# An antibody Fv against a YlzJ-like protein

The starting design is an antibody Fv that sits on its target, a YlzJ-like protein from Paenibacillaceae, mainly through its heavy-chain loops. All structures and binding effects here are computed, and none have been measured.

Target sequence: MIFKKGDKRLLTSPLTIRSSYSIGTIPAGEIIEIQQVNESNRQVLVDNVWMHQSRIYECSIPVEED

Starting Fv: VH: QVQLQESGPGLVKPSETLSLTCTVSGGSISARFDPWGWIRQPPGKGLEWIGSIFVSGNALYNPSLKSRVTISVDTSKNQFSLKMNSMTAADTAVYYCARLLNDLESPPSELSESQSEYWGQGTLVTVSS VL: QSALTQPPSVSGAPGQRVAISCTGSSANFGAGNSLHWYQQLPRTAPKLLIYGSSKRPSGVPDRFSGSQSGTSASLVITGLQPEDEADYFCQSYDSSLKAFVFGTGTKVTVL

Here is the predicted structure of the unmutated complex.
């Protein structure tokens, strides 16, 4: 697994989960949080949707904290 | 536990506008992929999806109703609302609010509590002069 | 009108098996569309019974099962119980209507 619960990511490109019925897109520049991790299938929970961790890695960078 | 409750008038005159509000408690309108929906059911008949809204303010509407329906969300009040113009007797129904499933190509083998569906108890709206 | 057709009613004695069909088109059963089943007890809100054609939410007994083939889906209730007397609706996205649609509904009567 690349991510752990609680990780915050800054989106560098939009995150969209479905196009067929327009479920919404999180725009680039938004911050997302990894809510949960499933190691068995390499998925992460983001905004209550499970997706493969590669989806997040490909469109985001770490958030730096002060 | 997440609970949803519809509120608004039970009687609307023909040609007037219906306004309903759904108040969410025990959870929050915050996850960006959660669809918050309105569904209606005429007495003794089937279910009709009216529309759904996301926390972004983006909404999906049933095309048969779209010209007279507006759904809105107010995250500061943890509420979402339905406005339906030009009501007729055919619009008499029980109106439900719900947090619906986000339809996924590969649905999970189990739904977590945060992914569960929740429905309000419904409110009867009668259109009568 | 709904593109998902169900029989108006089915009946069975306690302990028997009943099946409810849900018939649509390629618009309802294409890739990326999920089919759900709802149970509605008298004067209550619908409750999610089956999601993703065949998956049960927590708390739904295993006597309820769903399947899908082609442009048809089926809900099966085995070991029918008196409390199963309710209306049952299938639901999917319809890509030609661009709307979520419910089936016409089936009343299950327990004899």
């Amino acid at each position: 697994m690349i991510f752990k619960k609680g990780d915050k990511r800054l989106l560098t490109s939009p995150l969209t989960i479905r196009s067929s019925y327009s479920i919404g897109t999180i725009p680039a520049g938004e911050i997302i949080e990894i809510q949960q991790v499933n190691e068995s299938n390499r998925q992460v929970l983001v905004d209550n949707v499970w997706m493969h961790q590669s989806r997040i890695y490909e469109c985001s960078i770490p958030v730096e904290e002060d | 536990q997440v609970q949803l409750q519809e509120s608004g008038p039970g009687l609307v005159k023909p040609s007037e506008t219906l306004s309903l509000t759904c108040t969410v408690s025990g959870g929050s309108i915050s996850a960006r992929f959660d669809p918050w929906g309105w569904i209606r059911q005429p007495p003794g008949k089937g279910l009709e999806w009216i529309g759904s809204i996301f926390v972004s303010g983006n909404a999906l509407y049933n095309p048969s109703l779209k010209s007279r329906v507006t759904i809105s969300v107010d995250t500061s009040k943890n509420q979402f609302s339905l406005k339906m113009n030009s009501m007729t007797a055919a619009d008499t129904a029980v109106y439900y609010c719900a947090r619906l499933l986000n339809d996924l190509e590969s649905p999970p083998s189990e739904l977590s509590e945060s992914q569960s569906e929740y429905w309000g108890q419904g409110t009867l709206v009668t259109v009568s002069s | 009108q709904s593109a998902l057709t169900q029989p108006p009613s089915v009946s069975g004695a306690p302990g028997q098996r009943v099946a409810i069909s849900c018939t649509g088109s390629s618009a309802n059963f294409g890739a990326g569309n999920s089919l759900h089943w709802y149970q509605q007890l008298p004067r209550t809100a619908p409750k999610l019974l089956i999601y993703g054609s065949s998956k049960r939410p927590s708390g739904v007994p295993d006597r309820f099962s769903g399947s899908q083939s082609g442009t048809s889906a089926s809900l099966v209730i085995t070991g029918l119980q008196p409390e199963d007397e309710a209306d049952y609706f299938c639901q999917s996205y319809d890509s030609s209507l661009k709307a979520f649609v419910f089936g016409t509904g089936t009343k299950v009567t327990v004899l």

Binder residues carry H: (heavy) or L: (light), and unprefixed residues belong to the target. Numbering runs sequentially along each chain rather than following an antibody scheme.

In CDR-H1, H:Phe33 lies on a largely hydrophobic patch including Ile17, Gly24, Ile26 and Val49. Beside it, H:Arg32 forms salt bridges with Glu30 and Asp47, and H:Asp34 hydrogen-bonds to Asn48. CDR-H3 reaches from Arg18 to Trp50, while CDR-L3 meets Ser20 and Tyr21. Each step modifies the running best, initially this design, and is compared with it.

## Around Tyr21 and Asn48

Step 1, H:F54L/H:L60T/H:Q115F, is predicted to bind far more weakly. H:Thr60 gains a hydrogen bond to the Tyr21 backbone, but H:Leu54 only grazes Ile23, where phenylalanine packed. H:Phe115 cannot make the glutamine's hydrogen bonds to Trp50 and the Asn48 backbone, a plausible part of the cost.

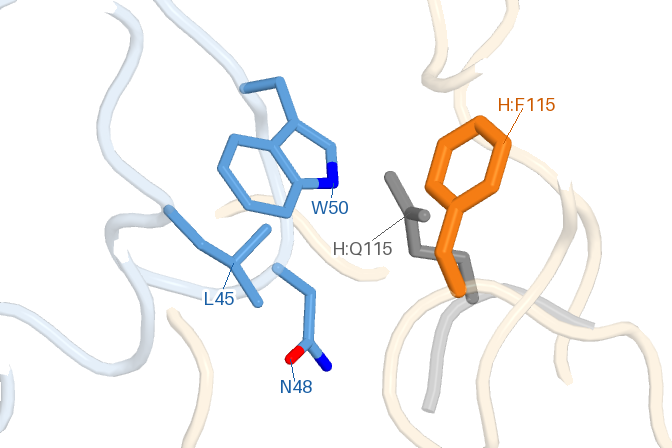
H:Q115F beside Leu45, Asn48 and Trp50, with the old side chain gray, the new one orange and target residues blue. Dashes in these pictures mark polar contacts in a single prediction; some don't hold up in repeat predictions, and the text doesn't count them.

With H:D34Q/L:G32W/L:Y93D in step 2, predicted affinity decreases sharply. No reliable pose emerges. The replacements alter an Asn48 partner, add bulk where glycine had no stable contact, and substitute a charge for the ring against Ser20 and Tyr21. Any could contribute.

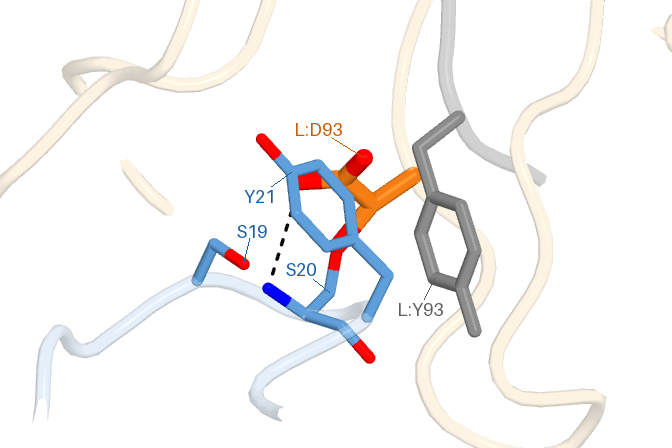
L:Y93D near Ser19, Ser20 and Tyr21.

Step 3, L:Y93W alone, is predicted to be tolerated, with essentially no change. The larger ring still rests on Ser20 but no longer on Tyr21. The starting design remains the running best.

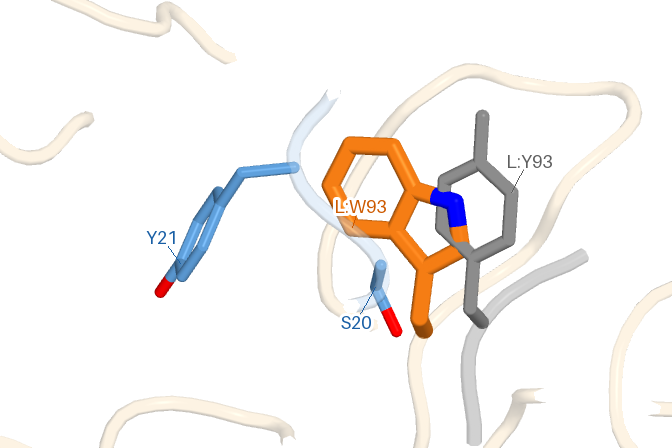
L:Y93W with Ser20 and Tyr21.

In step 4, H:P35L/H:L104Y/L:Y93W, computed binding goes up. H:Leu35 packs against Tyr21, where proline had no lasting contact, and L:Trp93 touches both Ser20 and Tyr21. H:Tyr104 keeps the leucine's contact with Val49 and spreads across Ile17, Arg18 and Ser19. Since the tryptophan was neutral alone, the gain probably involves the heavy-chain replacements, though their shares are unknown. All three enter the running best.

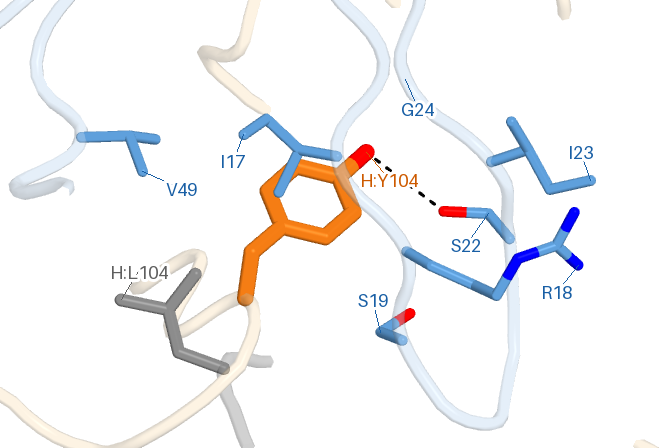
H:L104Y among Ile17, Arg18, Ser19, Ser22 and Val49.

## CDR-H1 and neighboring loops

Step 5, H:F33W/H:L60M/H:N102S, is computed to be strongly unfavorable. The complex has no dependable pose. Tryptophan may be too large for the H:Phe33 site, but the packing of H:Leu60 on Tyr21 and Ser22 and the hydrogen bond from H:Asn102 to Tyr21 are also at stake.

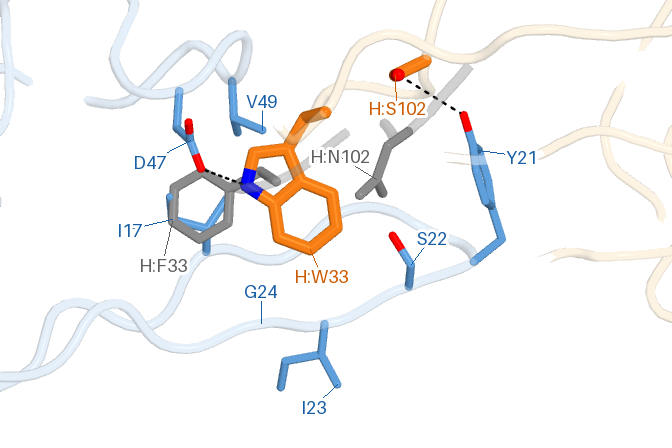
H:F33W and H:N102S near Ile17, Tyr21, Gly24 and Val49.

H:F33L/H:F54L/L:F100Y, step 6, is predicted to bind much more weakly. Again the binder's placement is uncertain. Leucine offers the hydrophobic patch less surface, and tyrosine adds a hydroxyl to the ring packed on Tyr21. H:Phe54 was only brushing Ser22, making it a less obvious suspect.

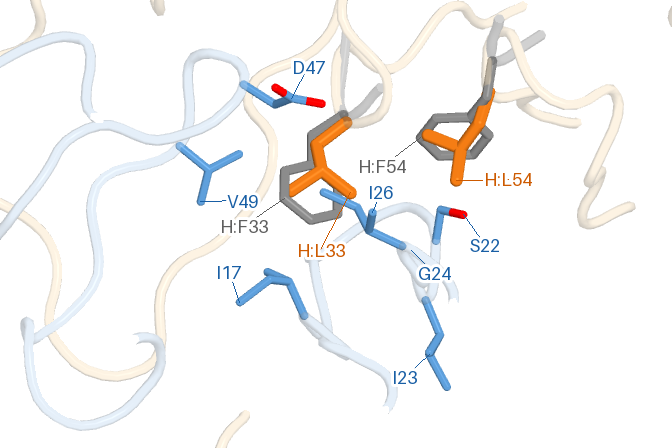
H:F33L and H:F54L with Ile17, Ser22, Ile23, Ile26 and Val49.

Step 7 is H:F33K alone, and computed binding goes down steeply. This single replacement leaves no trustworthy pose. A flexible, charged lysine is presumably a poor substitute for a flat ring among Ile17, Ile26 and Val49, even with Asp47 nearby.

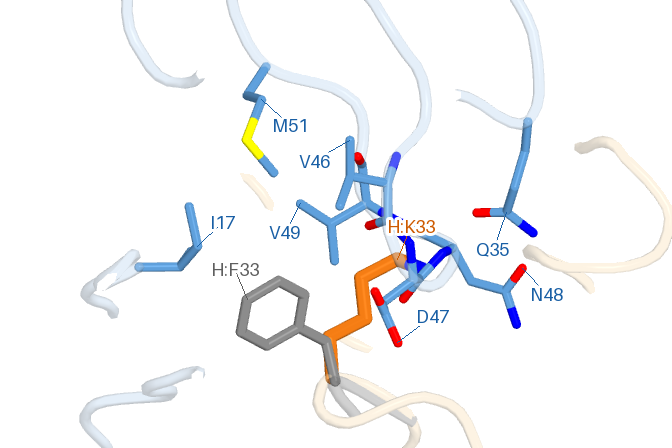
H:F33K laid onto the earlier pose, near Ile17, Asp47 and Val49.

For step 8, H:L35M/H:D103Y/H:E105V, predicted affinity decreases greatly. Beforehand, H:Leu35 packed on Tyr21, while H:Asp103 and H:Glu105 merely skimmed Tyr21 and Arg18. With no reliable new pose, the contacts cannot identify the cause.

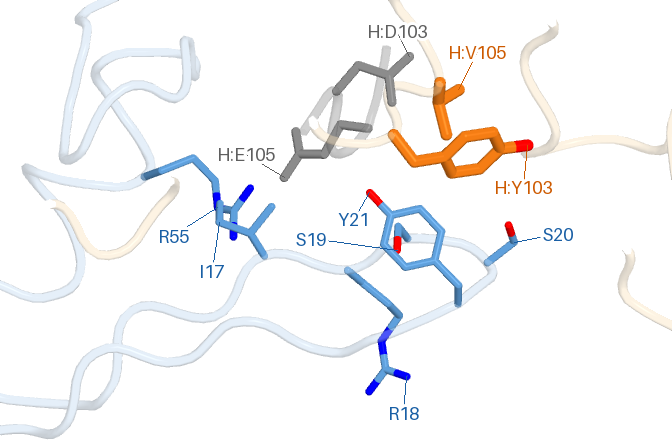
H:E105V and H:D103Y laid onto the earlier pose, near Arg18, Tyr21 and Arg55.

Step 9, H:D34G, is predicted to be highly damaging. The hydrogen bond and packing with Asn48 disappear, and the binder adopts a different pose. The aspartate likely helps set the docking geometry, and glycine may also loosen the loop.

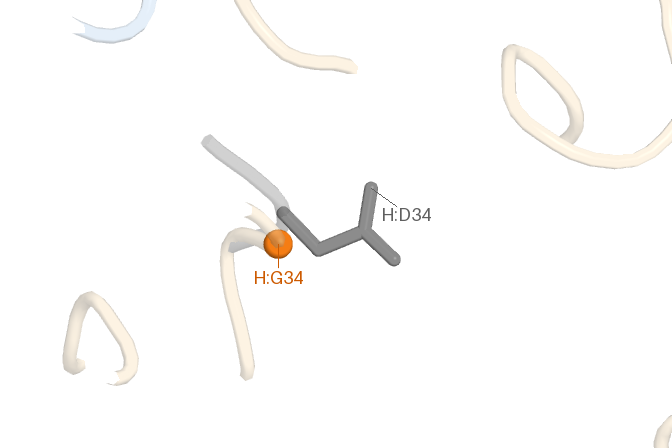
H:D34G, with the old binder laid onto the new pose and no target residue close enough to draw.

## The stretch from Ile17 to Gly24 and its surroundings

H:Y104K, in step 10, is predicted to bind more weakly. Lysine retains contact with Arg18 and Ser19 but loses Ile17 and Val49. This suggests that the ring earns its place by covering hydrophobic surface. A positive charge beside Arg18 may not help either.

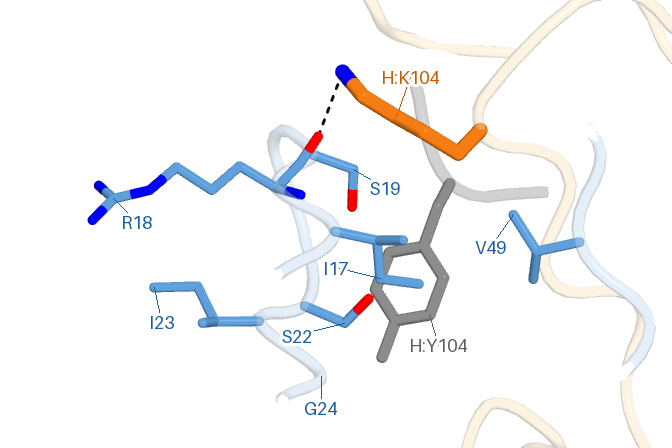
H:Y104K with Ile17, Arg18, Ser19 and Val49.

Step 11 brings H:N58R, and predicted affinity increases. The asparagine had no consistent contact, whereas arginine hydrogen-bonds to Ser22 and the Ile23 backbone. Its length apparently brings hydrogen-bond donors within reach of this loop. The running best now includes H:Arg58.

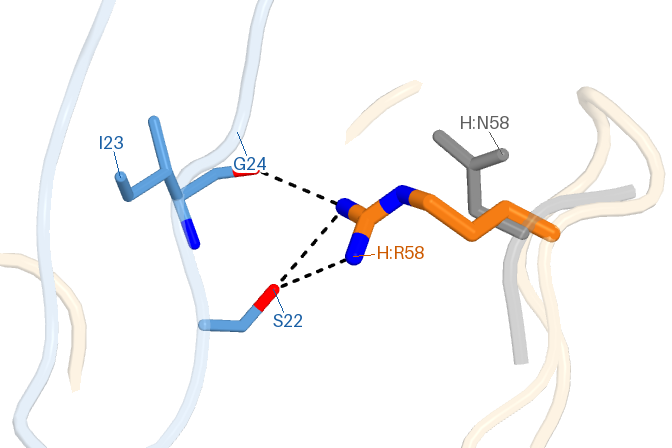
H:N58R beside Ser22, Ile23 and Gly24.

Step 12, H:A31P/H:F54L/L:N33S, is computed to be unfavorable. H:Pro31 packs on Asp47 and Asn48 as alanine did, and position H:54 stays marginal. The shorter L:Ser33 loses the hydrogen bond to Ser20. Elsewhere, bonds from H:Arg58 to Ser22 and H:Ser114 to Asn48 vanish, and new CDR-H3 bonds to Ser19 and Ser20 apparently fail to compensate.

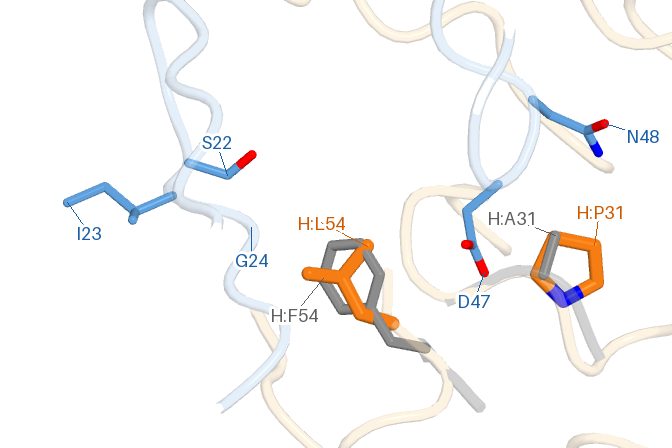
H:A31P and H:F54L near Ser22, Ile23, Gly24, Asp47 and Asn48.

With H:S30T in step 13, computed binding stays about level. Both side chains sit at the fringe of Asp47, so the extra methyl has little to engage. The running best keeps serine.

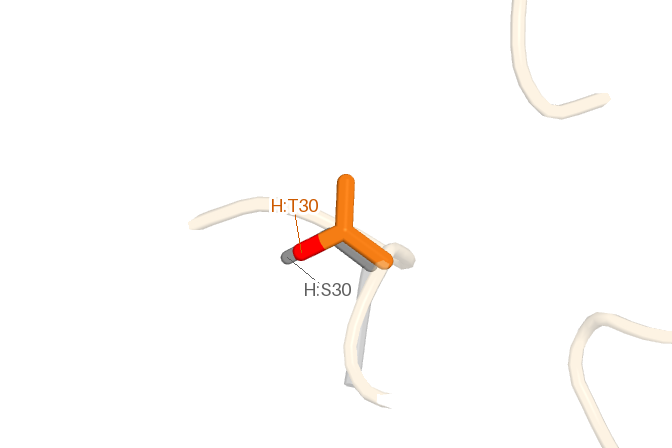
H:S30T, with no target residue close enough to draw.

Step 14, H:L60I/H:Y104L/L:W93F, is predicted to bind far more weakly. H:Leu104 holds Ile17 and Arg18 and picks up Ile23, but gives up Ser19, Gly24 and Val49. L:Phe93 trades Ser20 for Ile23, H:Ile60 remains peripheral, and H:Arg58 loses its bond to Ser22. The smaller side chains seem to let this loop settle differently against the binder.

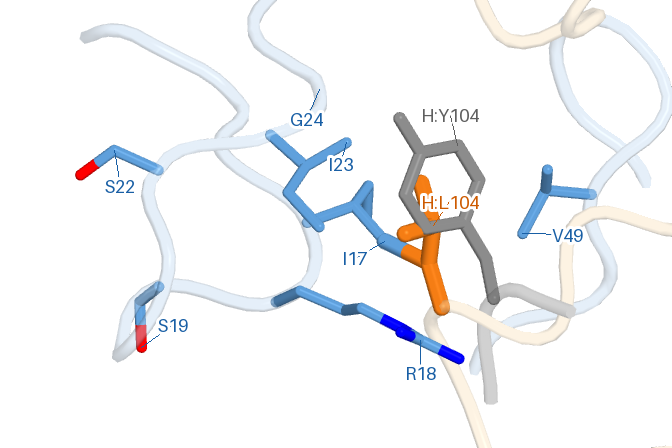
H:Y104L among Ile17, Arg18, Ser19, Ile23, Gly24 and Val49.

## CDR-H3 and the rim around Asp47

Step 15, H:S116F, is predicted to be advantageous. Neither serine nor phenylalanine makes a persistent target contact here. Nearby, however, H:Tyr104 gains packing on Ser22, H:Glu105 hydrogen-bonds to the Arg18 backbone, and H:Ser112 bonds to Gln36. The effect looks indirect, perhaps through the shape of CDR-H3. H:Phe116 joins the running best.

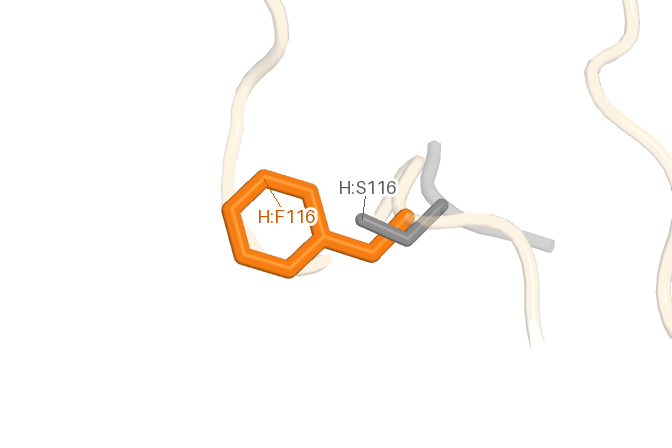
H:S116F, with no target residue near enough to be shown.

In step 16, H:Y104L/H:E105L/L:W93F, computed binding goes down a long way. H:Leu104 keeps only Ile17 from the tyrosine's broad footprint and cannot hydrogen-bond to Ser22. H:Leu105 loses the glutamate's salt bridge with Arg55 and its bonds to the Arg18 backbone. L:Phe93 still packs on Ser20 and Tyr21 but lacks the bond to the Ser20 backbone. The lost polar pairings and reduced coverage may both matter.

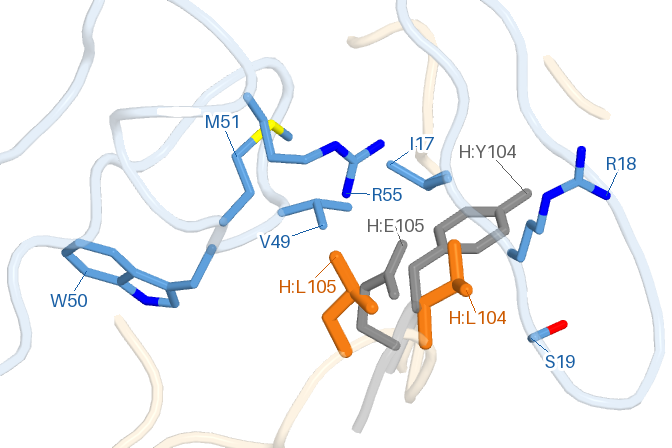
H:Y104L and H:E105L near Ile17, Arg18, Val49 and Arg55.

Step 17, H:R32G, is predicted to be severely damaging. The binder no longer docks convincingly. Arginine had bridged Glu30 and Asp47, bonded to the Ile31 backbone and packed on Ile26. Glycine can do none of this, so this acidic edge probably needs a long, positive side chain.

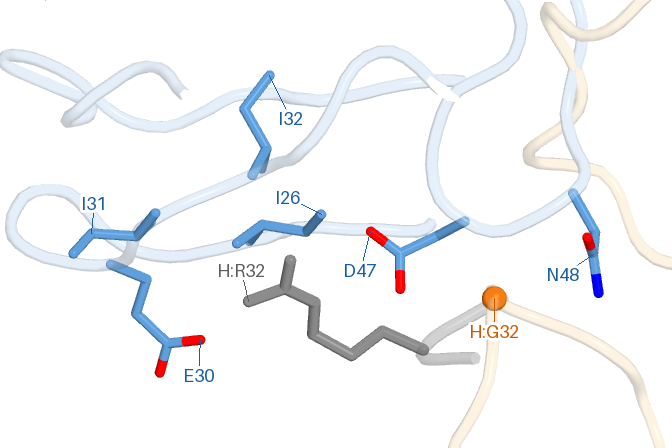
H:R32G laid onto the earlier pose, near Ile26, Glu30, Ile31 and Asp47.

With H:Q115W in step 18, predicted affinity decreases steeply. No credible pose remains. Glutamine had packed on Leu45 and Asn48 while hydrogen-bonding to Trp50 and the Asn48 backbone. A bulky ring likely cannot reproduce that arrangement, consistent with the phenylalanine in step 1.

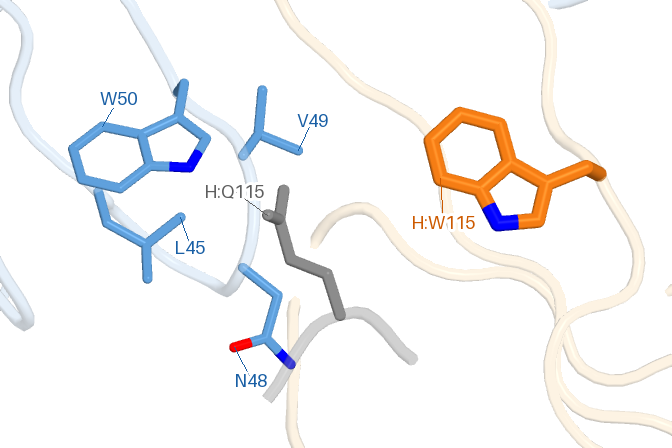
H:Q115W laid onto the earlier pose, beside Leu45, Asn48, Val49 and Trp50.

## The whole interface

The overall best is the design from step 15, carrying H:P35L/H:N58R/H:L104Y/H:S116F/L:Y93W. It is predicted to bind far more tightly than the start, with a confidently modelled interface.

Final Fv: VH: QVQLQESGPGLVKPSETLSLTCTVSGGSISARFDLWGWIRQPPGKGLEWIGSIFVSGRALYNPSLKSRVTISVDTSKNQFSLKMNSMTAADTAVYYCARLLNDYESPPSELSESQFEYWGQGTLVTVSS VL: QSALTQPPSVSGAPGQRVAISCTGSSANFGAGNSLHWYQQLPRTAPKLLIYGSSKRPSGVPDRFSGSQSGTSASLVITGLQPEDEADYFCQSWDSSLKAFVFGTGTKVTVL

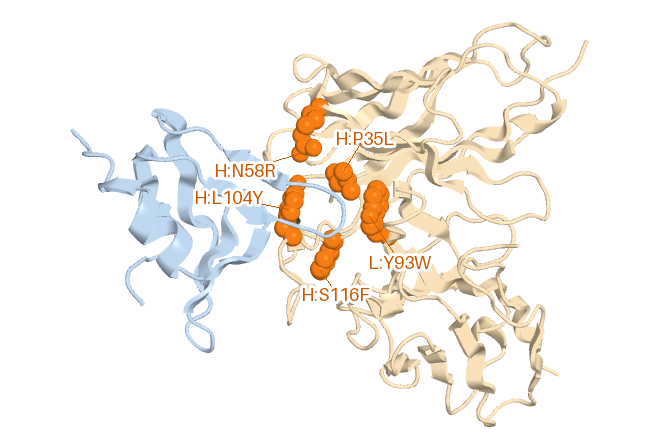
The final complex, with the target pale blue, the binder pale orange and side chains that differ from the start as orange spheres.

The predictions favor aromatic cover over the Ile17 and Val49 surface, supplied by phenylalanine at H:33 and tyrosine at H:104. Around it they favor matched polar partners: arginine at H:32 for Glu30 and Asp47, aspartate at H:34 for Asn48, glutamine at H:115 for Asn48 and Trp50, and arginine at H:58 for Ser22 and Ile23. Phenylalanine at H:116 appears to help indirectly.

Less firmly, they favor nonpolar packing on Tyr21 from H:Leu35, L:Trp93 and L:Phe100, and glutamate at H:105 facing Arg55. The predictions argue against lysine at H:33 or H:104, glycine at H:32 or H:34, and bulky rings at H:115. Leucine at H:104 is also suspect, although its effect is never isolated.